Designing a minibinder against a DUF3293 protein

Our starting design is a 66-residue helical minibinder that lays its first and third helices against the target, a DUF3293 domain-containing protein from Acidobacteriota. Every structure and binding outcome here is computed by a prediction model, not measured.

Target sequence: MRCCRRPGTTSLRAELLAAYRRTEYRVDDAGYALVLRVGVPSEQLRRCHDAFGVTCSAFITAWNPRSTPTPREQNDLAMTRLEQALAAPGCRWLRGEGVDPEEEWPGEPSVLVLGLDEAAALAIARRFDQYAIVWSGADATPRLVMA

Starting binder: SPDELADGSAPAIFIRILLEAIELQDEGASKEEVLAVLRRYAEQYKGAKKTSRLVQRLIRVVEAMQ

The predicted pose of the binder on its target:
């Protein structure tokens, strides 16, 4: 069990995982309404995958590269660049947002990219200086993947 | 303003600080050394309500560690 090698130092890592597990990865676009959570299988996501003829998807943002506070205009430009980067592989995507329901700020604009395999999703995350993405495979269970 | 920008980016700042604290711990920093870093962030963001609240949560987590 590789994840079990750090029993005495897990409180901060548990807080990191808890932050991602608290986050709702919401999609409301093109007639699809999804609320995804890390580690929770989603029948709605499975049906979305089926409807688009794919077996995987990646929830990605370009906001706040390197988790650094970034002005809205620059963040919006970064999202435009992300959408442009997705055009080359021909990926379809749906608009979404990452929301912490315990906090009172606006959600973080994001995209659910349909049919993007894990390696390609990580390459995009690194290109846009993101520490993590949420990737779902054939079991439609969103997983936190560190870049 | 700097306080408004910080609060508008509070989730991003929280993750960055948390990752920094994890890295310090992985590199062998003591509990006291990690707390010192977190307390400097708490001072830096004391005018940013949301960010300060999140940093204070990390301080409480570290204070509770063995």
């Amino acid at each position: 069990m590789r994840c079990c090698r750090r029993p005495g130092t897990t409180s901060l890592r548990a807080e990191l995982l808890a932050a991602y597990r608290r986050t709702e990865y919401r999609v409301d676009d093109a007639g699809y309404a999804l609320v995804l959570r890390v580690g929770v299988p989603s029948e709605q996501l499975r049906r979305c995958h089926d409807a688009f003829g794919v077996t995987c998807s990646a929830f990605i943002t370009a906001w706040n590269p390197r988790s650094t506070p970034t002005p809205r205009e620059q963040n919006d430009l970064a999202m435009t660049r992300l959408e442009q980067a997705l055009a080359a592989p021909g990926c379809r995507w749906l608009r979404g947002e990452g929301v912490d329901p315990e906090e009172e700020w606006p959600g973080e604009p994001s995209v659910l990219v349909l049919g993007l395999d894990e390696a390609a999703a990580l390459a995009i995350a690194r290109r846009f200086d993101q520490y993590a993405i949420v990737w779902s495979g054939a079991d439609a269970t969103p997983r936190l993947v560190m870049a | 303003s700097p306080d408004e920008l910080a609060d508008g980016s509070a989730p991003a700042i929280f993750i960055r600080i948390l990752l920094e604290a994890i890295e310090l711990q992985d590199e062998g920093a003591s509990k006291e050394e990690v707390l010192a870093v977190l307390r400097r962030y708490a001072e830096q963001y004391k005018g940013a309500k949301k960010t300060s609240r999140l940093v204070q949560r990390l301080i409480r987590v570290v204070e509770a560690m063995q």

The binder's first helix runs from the target loops carrying Asn64, Ser67, Pro69 and Trp105 to the target helix carrying Leu12, Arg13, Leu16 and Tyr20. Its third helix lies alongside, reaching target Trp105, Glu15 and Leu12. All substitutions are in the binder, and each variant is compared with the baseline, the best design so far.

What does p.Ala21Ile do, enlarging a first-helix alanine that only grazes target Leu12? The modelled interaction is essentially unchanged, and the baseline stays. Isoleucine now rests on that leucine, but binder Arg16 loses its hydrogen bond to the target Ser67 backbone, so gain and loss may cancel.

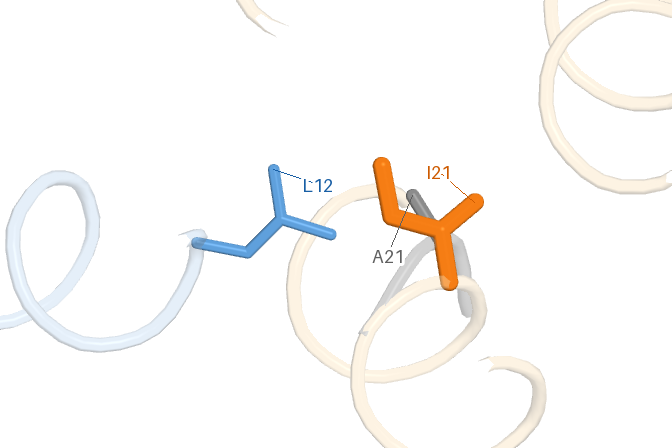
The p.Ala21Ile site beside target Leu12, with the old side chain gray, the new one orange and the target blue. Throughout, dashed lines are the polar contacts of just the one model drawn; only those that persist from model to model count as bonds in the text.

How about p.Arg16Lys/p.Ile22Phe/p.Leu54Trp? Arg16 hydrogen-bonds to the target Ser67 backbone, Ile22 lies against target Leu12, Arg13 and Leu16, and Leu54, in the third helix, meets target Trp105. This variant is predicted to destabilize the complex greatly and is dropped. It cannot be placed reliably on the target; the larger rings may not fit, but no single substitution can be blamed.

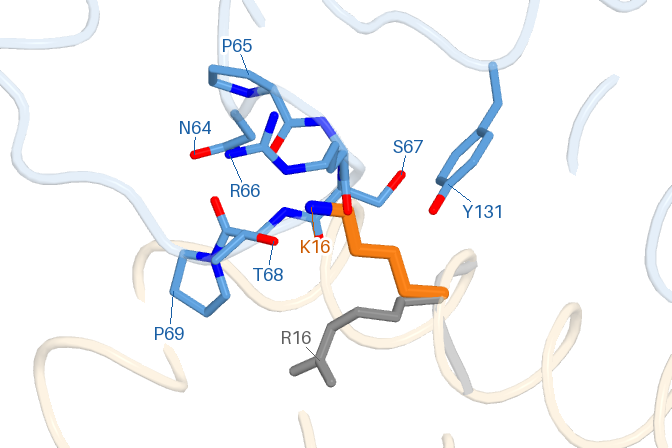
The p.Arg16Lys substitution, laid onto the earlier pose near target Ser67 and Tyr131.

What follows from p.Ala12Leu/p.Lys50Tyr/p.Leu54Arg, where Ala12 sits against target Asn64 and Ser67 and the other two touch target Trp105? The modelled interaction gets weaker, so the baseline holds. The binder shifts: Leu12 meets target Tyr25 and Glu108, Tyr50 meets target Glu103, and Arg54 pairs with target Asp100 and Glu103 while nearing the positive target Arg22. Perhaps leucine is too large for alanine's niche, and the new salt bridges cannot repay the packing lost on target Pro69 and Trp105.

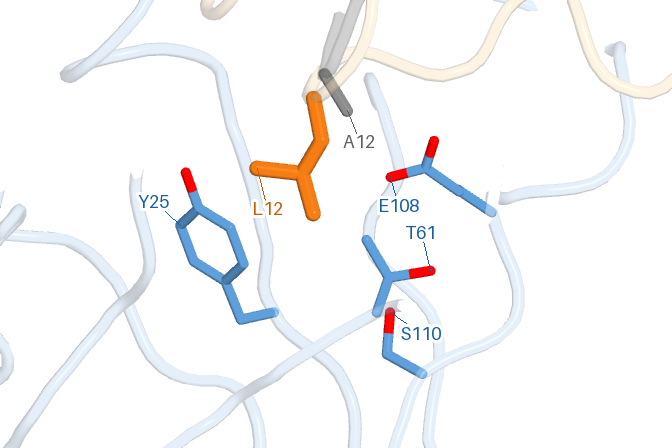
The p.Ala12Leu site near target Tyr25 and Glu108, with the old binder laid onto the new pose.

And p.Ile15Gln/p.Ile22Val/p.Arg57Asp? Ile15 touches target Leu16 and Tyr20, Ile22 leans on the same target helix, and Arg57 forms a salt bridge with target Glu15. We expect a weaker binder, and the variant is set aside. In a shifted pose, Gln15 hydrogen-bonds to target Thr23 and Tyr25, Val22 keeps the old partners, and Asp57 has no lasting contact. A polar group in a greasy patch may pull the helix out of place.

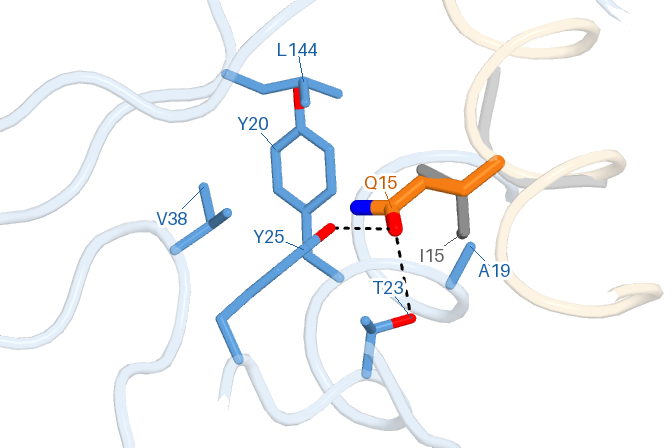
The p.Ile15Gln site near target Tyr20, Thr23 and Tyr25, with the old binder laid onto the new pose.

What happens with p.Pro11Phe, at a first-helix proline resting on target Trp105? It is predicted to stabilize the complex greatly and becomes the baseline. Phenylalanine touches both Tyr20 and Trp105 of the target, while binder Phe14 joins in on that tryptophan and binder Arg57 pairs with target Glu104. The ring probably bridges the two aromatics, and removing proline, which lacks a backbone hydrogen-bond donor, may also steady the helix.

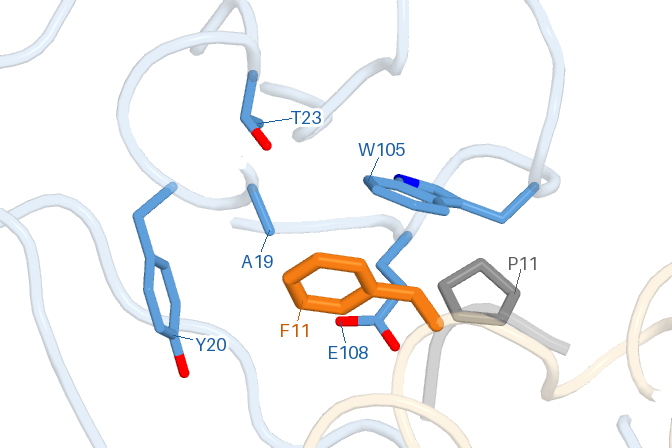
The p.Pro11Phe site with target Tyr20 and Trp105.

Does the longer acid of p.Asp26Glu matter, given that Asp26 forms a salt bridge with target Arg13? Predicted stability hardly moves, and aspartate stays. Glutamate makes the same bridge, suggesting that either length can reach the flexible arginine.

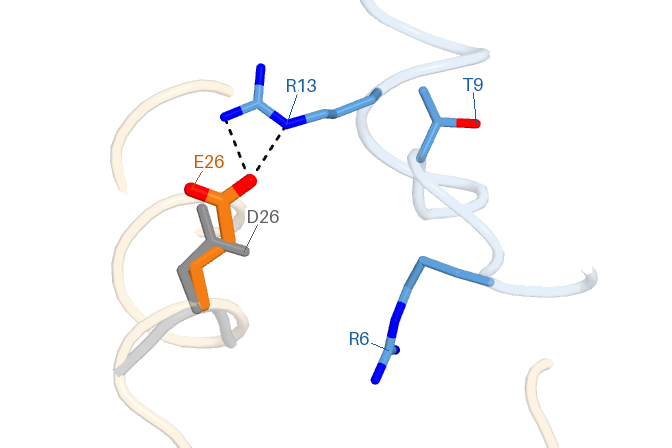
The p.Asp26Glu site with target Arg6, Thr9 and Arg13.

What would you expect of p.Ala10Ile/p.Leu18Lys/p.Ile22Tyr? Ala10 skims target Trp105 and Pro106, while Leu18 and Ile22 both cover target Leu12 and Leu16. The modelled interaction gets much weaker, with no dependable pose, and the variant is discarded. Burying a charge and a bulky ring against those leucines could be costly, though there are no contacts to confirm it.

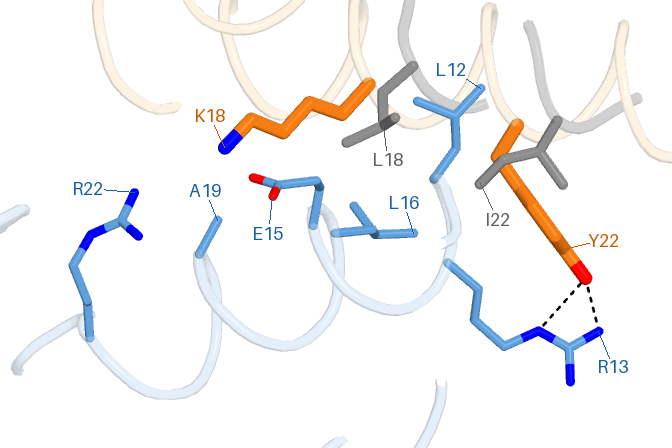
The p.Leu18Lys/p.Ile22Tyr sites with target Leu12, Arg13, Glu15 and Leu16.

Where does p.Ile13Val/p.Ile15Val/p.Met65Gln take us? Ile13 touches target Pro69, Ile15 target Leu16 and Tyr20, and Met65, in the binder's tail, target Gly8 and Leu12. This is expected to be a stronger binder, and all three carry forward. Val13 keeps target Pro69, Val15 keeps target Leu16, and Gln65 moves to target Ser11. Binder Phe11 and Phe14 both gain target Ala19, so trimming may let the helix settle closer, although the contributions cannot be separated.

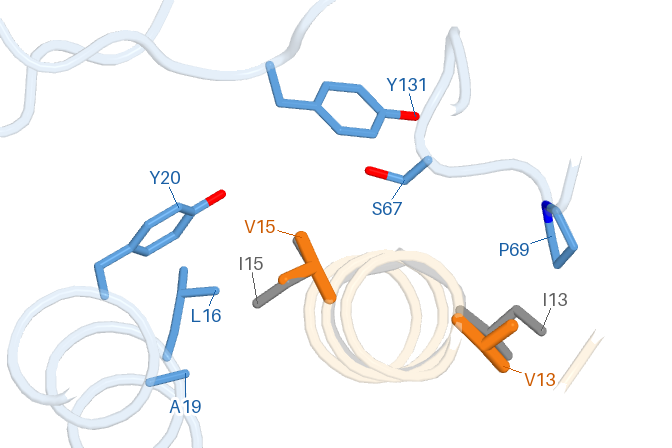
The p.Ile13Val/p.Ile15Val sites with target Leu16, Tyr20 and Pro69.

What of p.Gly8Gln, at a first-helix glycine just brushing target Pro106? The prediction is about level, leaving the baseline alone. Glutamine finds no consistent partner and probably points into solvent.

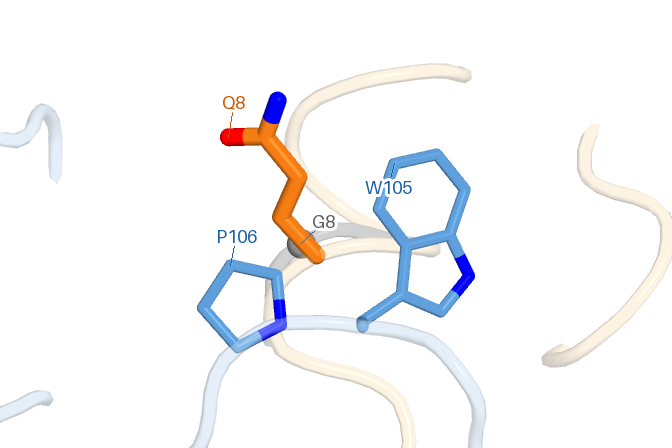
The p.Gly8Gln site with target Trp105 and Pro106.

Next door, what does p.Ser9Gly do, when the baseline's serine hydrogen-bonds to target Asn64 and lies against target Pro69? The modelled interaction gets stronger, and glycine is kept. It hardly reaches either partner, so the contacts do not explain the gain. Possibly the target loop is easier to accommodate with no side chain here.

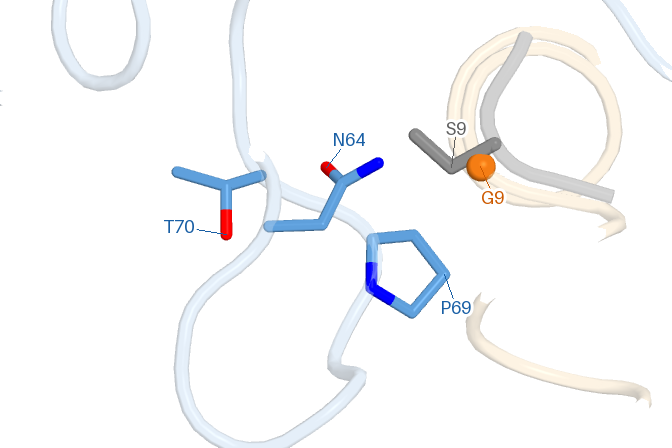
The p.Ser9Gly site with target Asn64, Pro69 and Thr70.

How does p.Asp7Ala/p.Gly9Leu/p.Arg57Met fare? Asp7 grazes target Pro106, Gly9 grazes target Asn64 and Pro69, and Arg57 pairs with target Glu104. A large destabilization is predicted, and none is retained. Ala7 skims target Trp105, Met57 rests on target Glu15, and Leu9 presses on target Pro69, while binder Leu5 loses its hold on target Pro69, Thr70 and Pro71. The new leucine may wedge the helix away from that loop.

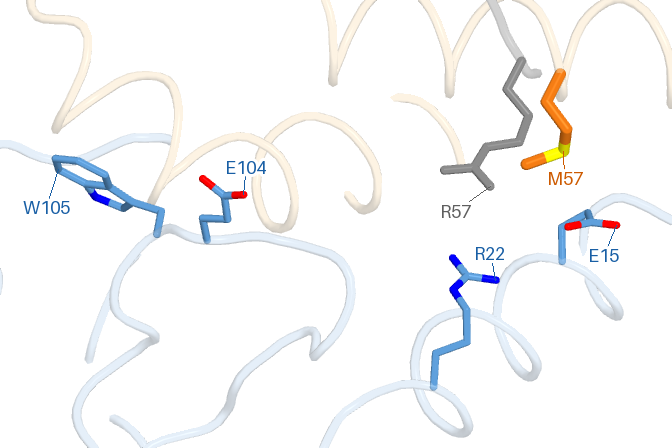
The p.Arg57Met site with target Glu15, Arg22 and Glu104.

What comes of p.Leu5Phe/p.Gly9Ala/p.Phe11Met? Leu5 lies along target Pro69 to Pro71, Gly9 skims that loop, and Phe11 spans target Tyr20 and Trp105. The variant is expected to be a far weaker binder, so the baseline stands. Phe5 keeps the loop contacts and Ala9 meets target Pro69, but Met11 makes only glancing contacts, and binder Phe14 and Val15 lose packing. Losing the aromatic bridge is a plausible cause, though it is not isolated here.

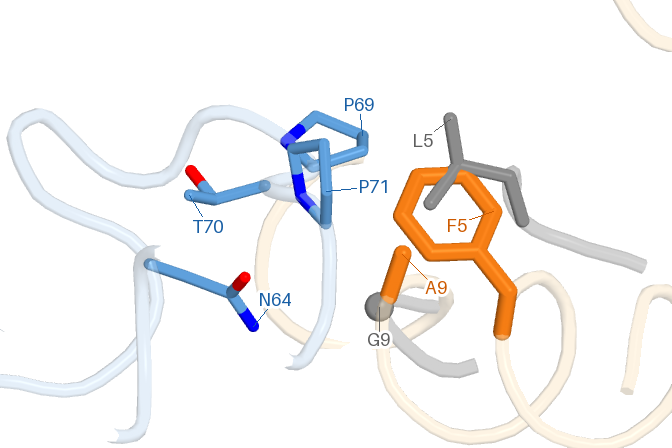
The p.Leu5Phe/p.Gly9Ala sites near target Pro69, Thr70 and Pro71, with the old binder laid onto the new pose.

Now, what about p.Leu18Ala/p.Ala21Gly/p.Tyr41His? Leu18 covers target Leu12, Glu15 and Leu16, Ala21 brushes target Leu12, and Tyr41, in the second helix, has no regular target partner. Together they are predicted to stabilize the complex, giving a new baseline. Ala18 keeps only target Leu16, while Gly21 and His41 add no contacts. Binder Phe14 trades target Trp105 for target Glu15 and Leu16, and binder Ala12 gains a backbone hydrogen bond to target Ser67. Less bulk may allow a snugger fit, but the credit belongs to the group.

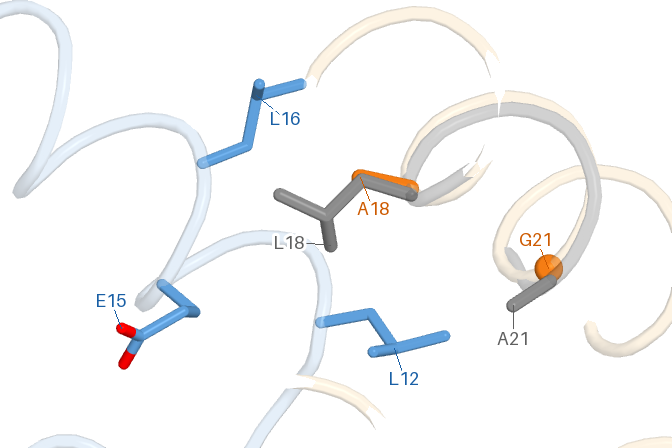
The p.Leu18Ala/p.Ala21Gly sites with target Leu12, Glu15 and Leu16.

What is your guess for p.Ala12Asn/p.Arg16Thr/p.Lys50Trp? Ala12 and Arg16 both touch and hydrogen-bond to target Ser67, and Lys50 now only skirts the target's Trp105 loop. The modelled interaction gets far weaker, and we keep the baseline. Yet Asn12 hydrogen-bonds to target Glu108, Thr16 preserves the bond to target Ser67, and Trp50 lies on target Glu104 and Trp105. Binder Ala18 loses its packing and binder Arg57 its salt bridge, but the contacts explain so large a drop poorly. Crowding at binder position 12 is one possibility.

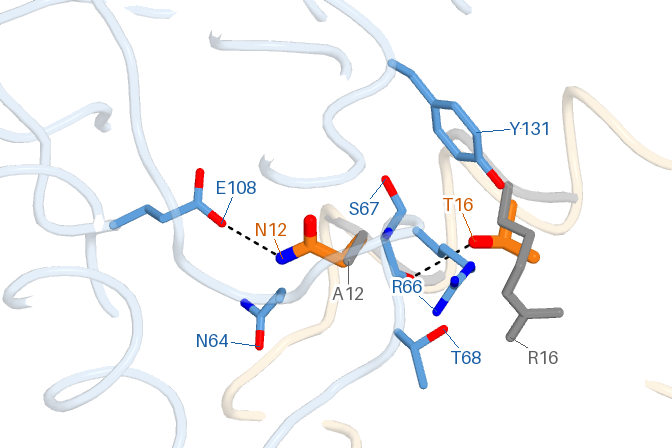
The p.Ala12Asn/p.Arg16Thr sites with target Asn64, Ser67 and Glu108.

How does p.Asp26Glu behave on this baseline, where Asp26 still pairs with target Arg13? Again the complex is predicted to be about as stable, and aspartate remains. The bridge persists, so length seems to matter little.

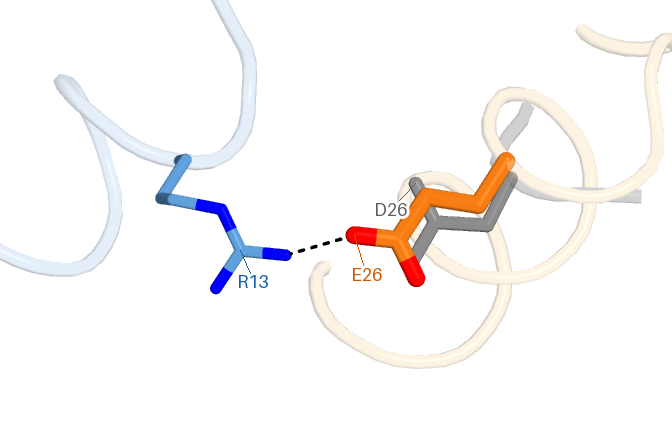
The p.Asp26Glu site facing target Arg13.

What does p.Arg57Asn change, when Arg57 touches target Glu15, pairs with target Glu104 and sits near the like-charged target Arg22? Expected binding is much the same, so the substitution is not adopted. Asparagine only brushes target Glu15. Giving up an attraction and a repulsion together may come out even.

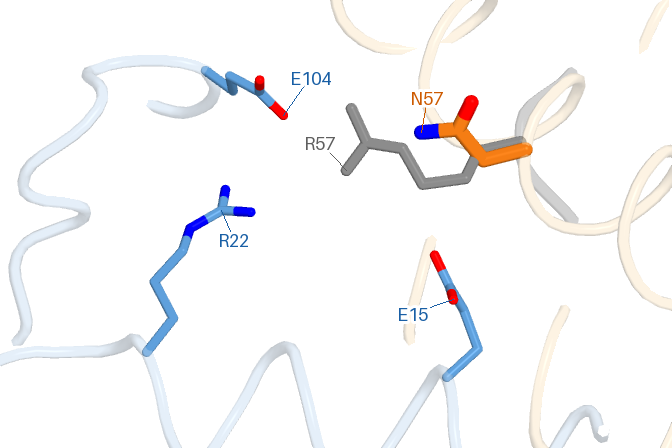
The p.Arg57Asn site with target Glu15, Arg22 and Glu104.

And what of p.Gly9Lys/p.Phe14Ala/p.Arg57Asp? Gly9 skims target Asn64 and Pro69, Phe14 covers target Glu15, Leu16 and Ala19, and Arg57 bridges to target Glu104. This set is predicted to destabilize the complex severely and is left behind. Lys9 meets target Pro69, Ala14 loses touch with the target, and Asp57 approaches the like-charged target Glu15, while binder Leu5 and Phe11 each lose packing. Crowding at the loop, a missing ring and charge repulsion could all contribute.

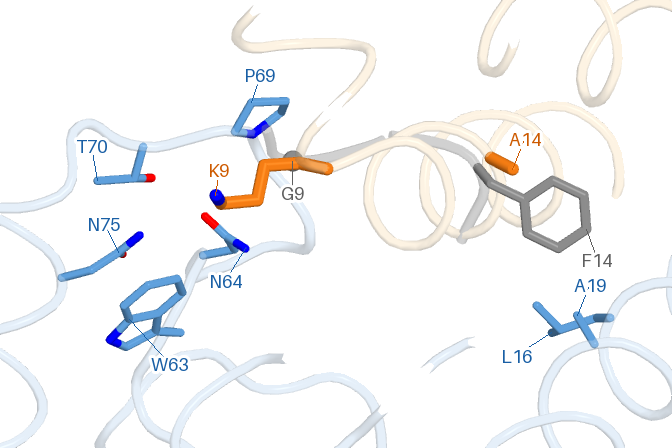
The p.Gly9Lys/p.Phe14Ala sites with target Leu16, Ala19, Asn64 and Pro69.

The best design overall carries p.Ser9Gly/p.Pro11Phe/p.Ile13Val/p.Ile15Val/p.Leu18Ala/p.Ala21Gly/p.Tyr41His/p.Met65Gln. It is expected to be a far stronger binder than the start, and its interface is modelled with confidence.

Its sequence: SPDELADGGAFAVFVRIALEGIELQDEGASKEEVLAVLRRHAEQYKGAKKTSRLVQRLIRVVEAQQ

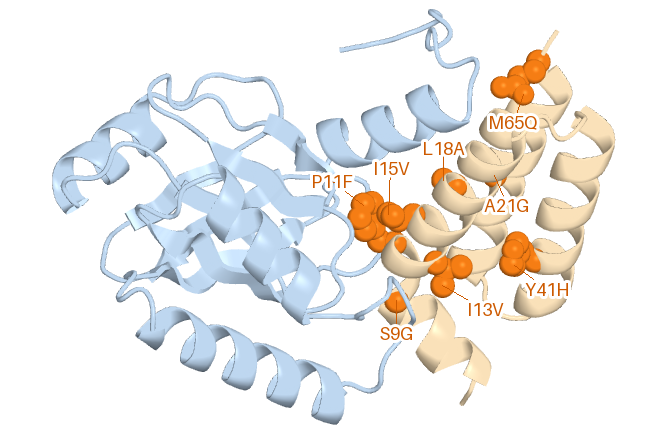
The final complex, with the target pale blue, the binder pale orange and side chains that differ from the start as orange spheres.

So what does this target want? The predictions favor a first helix with a few large hydrophobic side chains set among small ones. The clearest case is an aromatic ring at binder position 11, spanning target Tyr20 and Trp105. Binder Leu5 holds the target's Pro69 loop, while binder Phe14, Leu19 and Ile22 cover the target helix. Between them, the favored binder residues are glycine at 9, alanine at 12 and, on evidence from grouped substitutions, valine at 13 and 15 and alanine at 18.

Around that core, the best model keeps binder Arg16 on the target Ser67 backbone, an acid at binder position 26 facing target Arg13, and nonpolar third-helix residues at 54, 58, 61 and 62. The salt bridge from binder position 57 appears dispensable. The predictions disfavor side chains at binder position 9, larger ones at 12, polar or charged ones at 15 and 18, aromatics at 22, and removal of the rings at 11 and 14, though most of these warnings come from combined substitutions. They favor a close fit of the whole helix over extra contacts at any one site.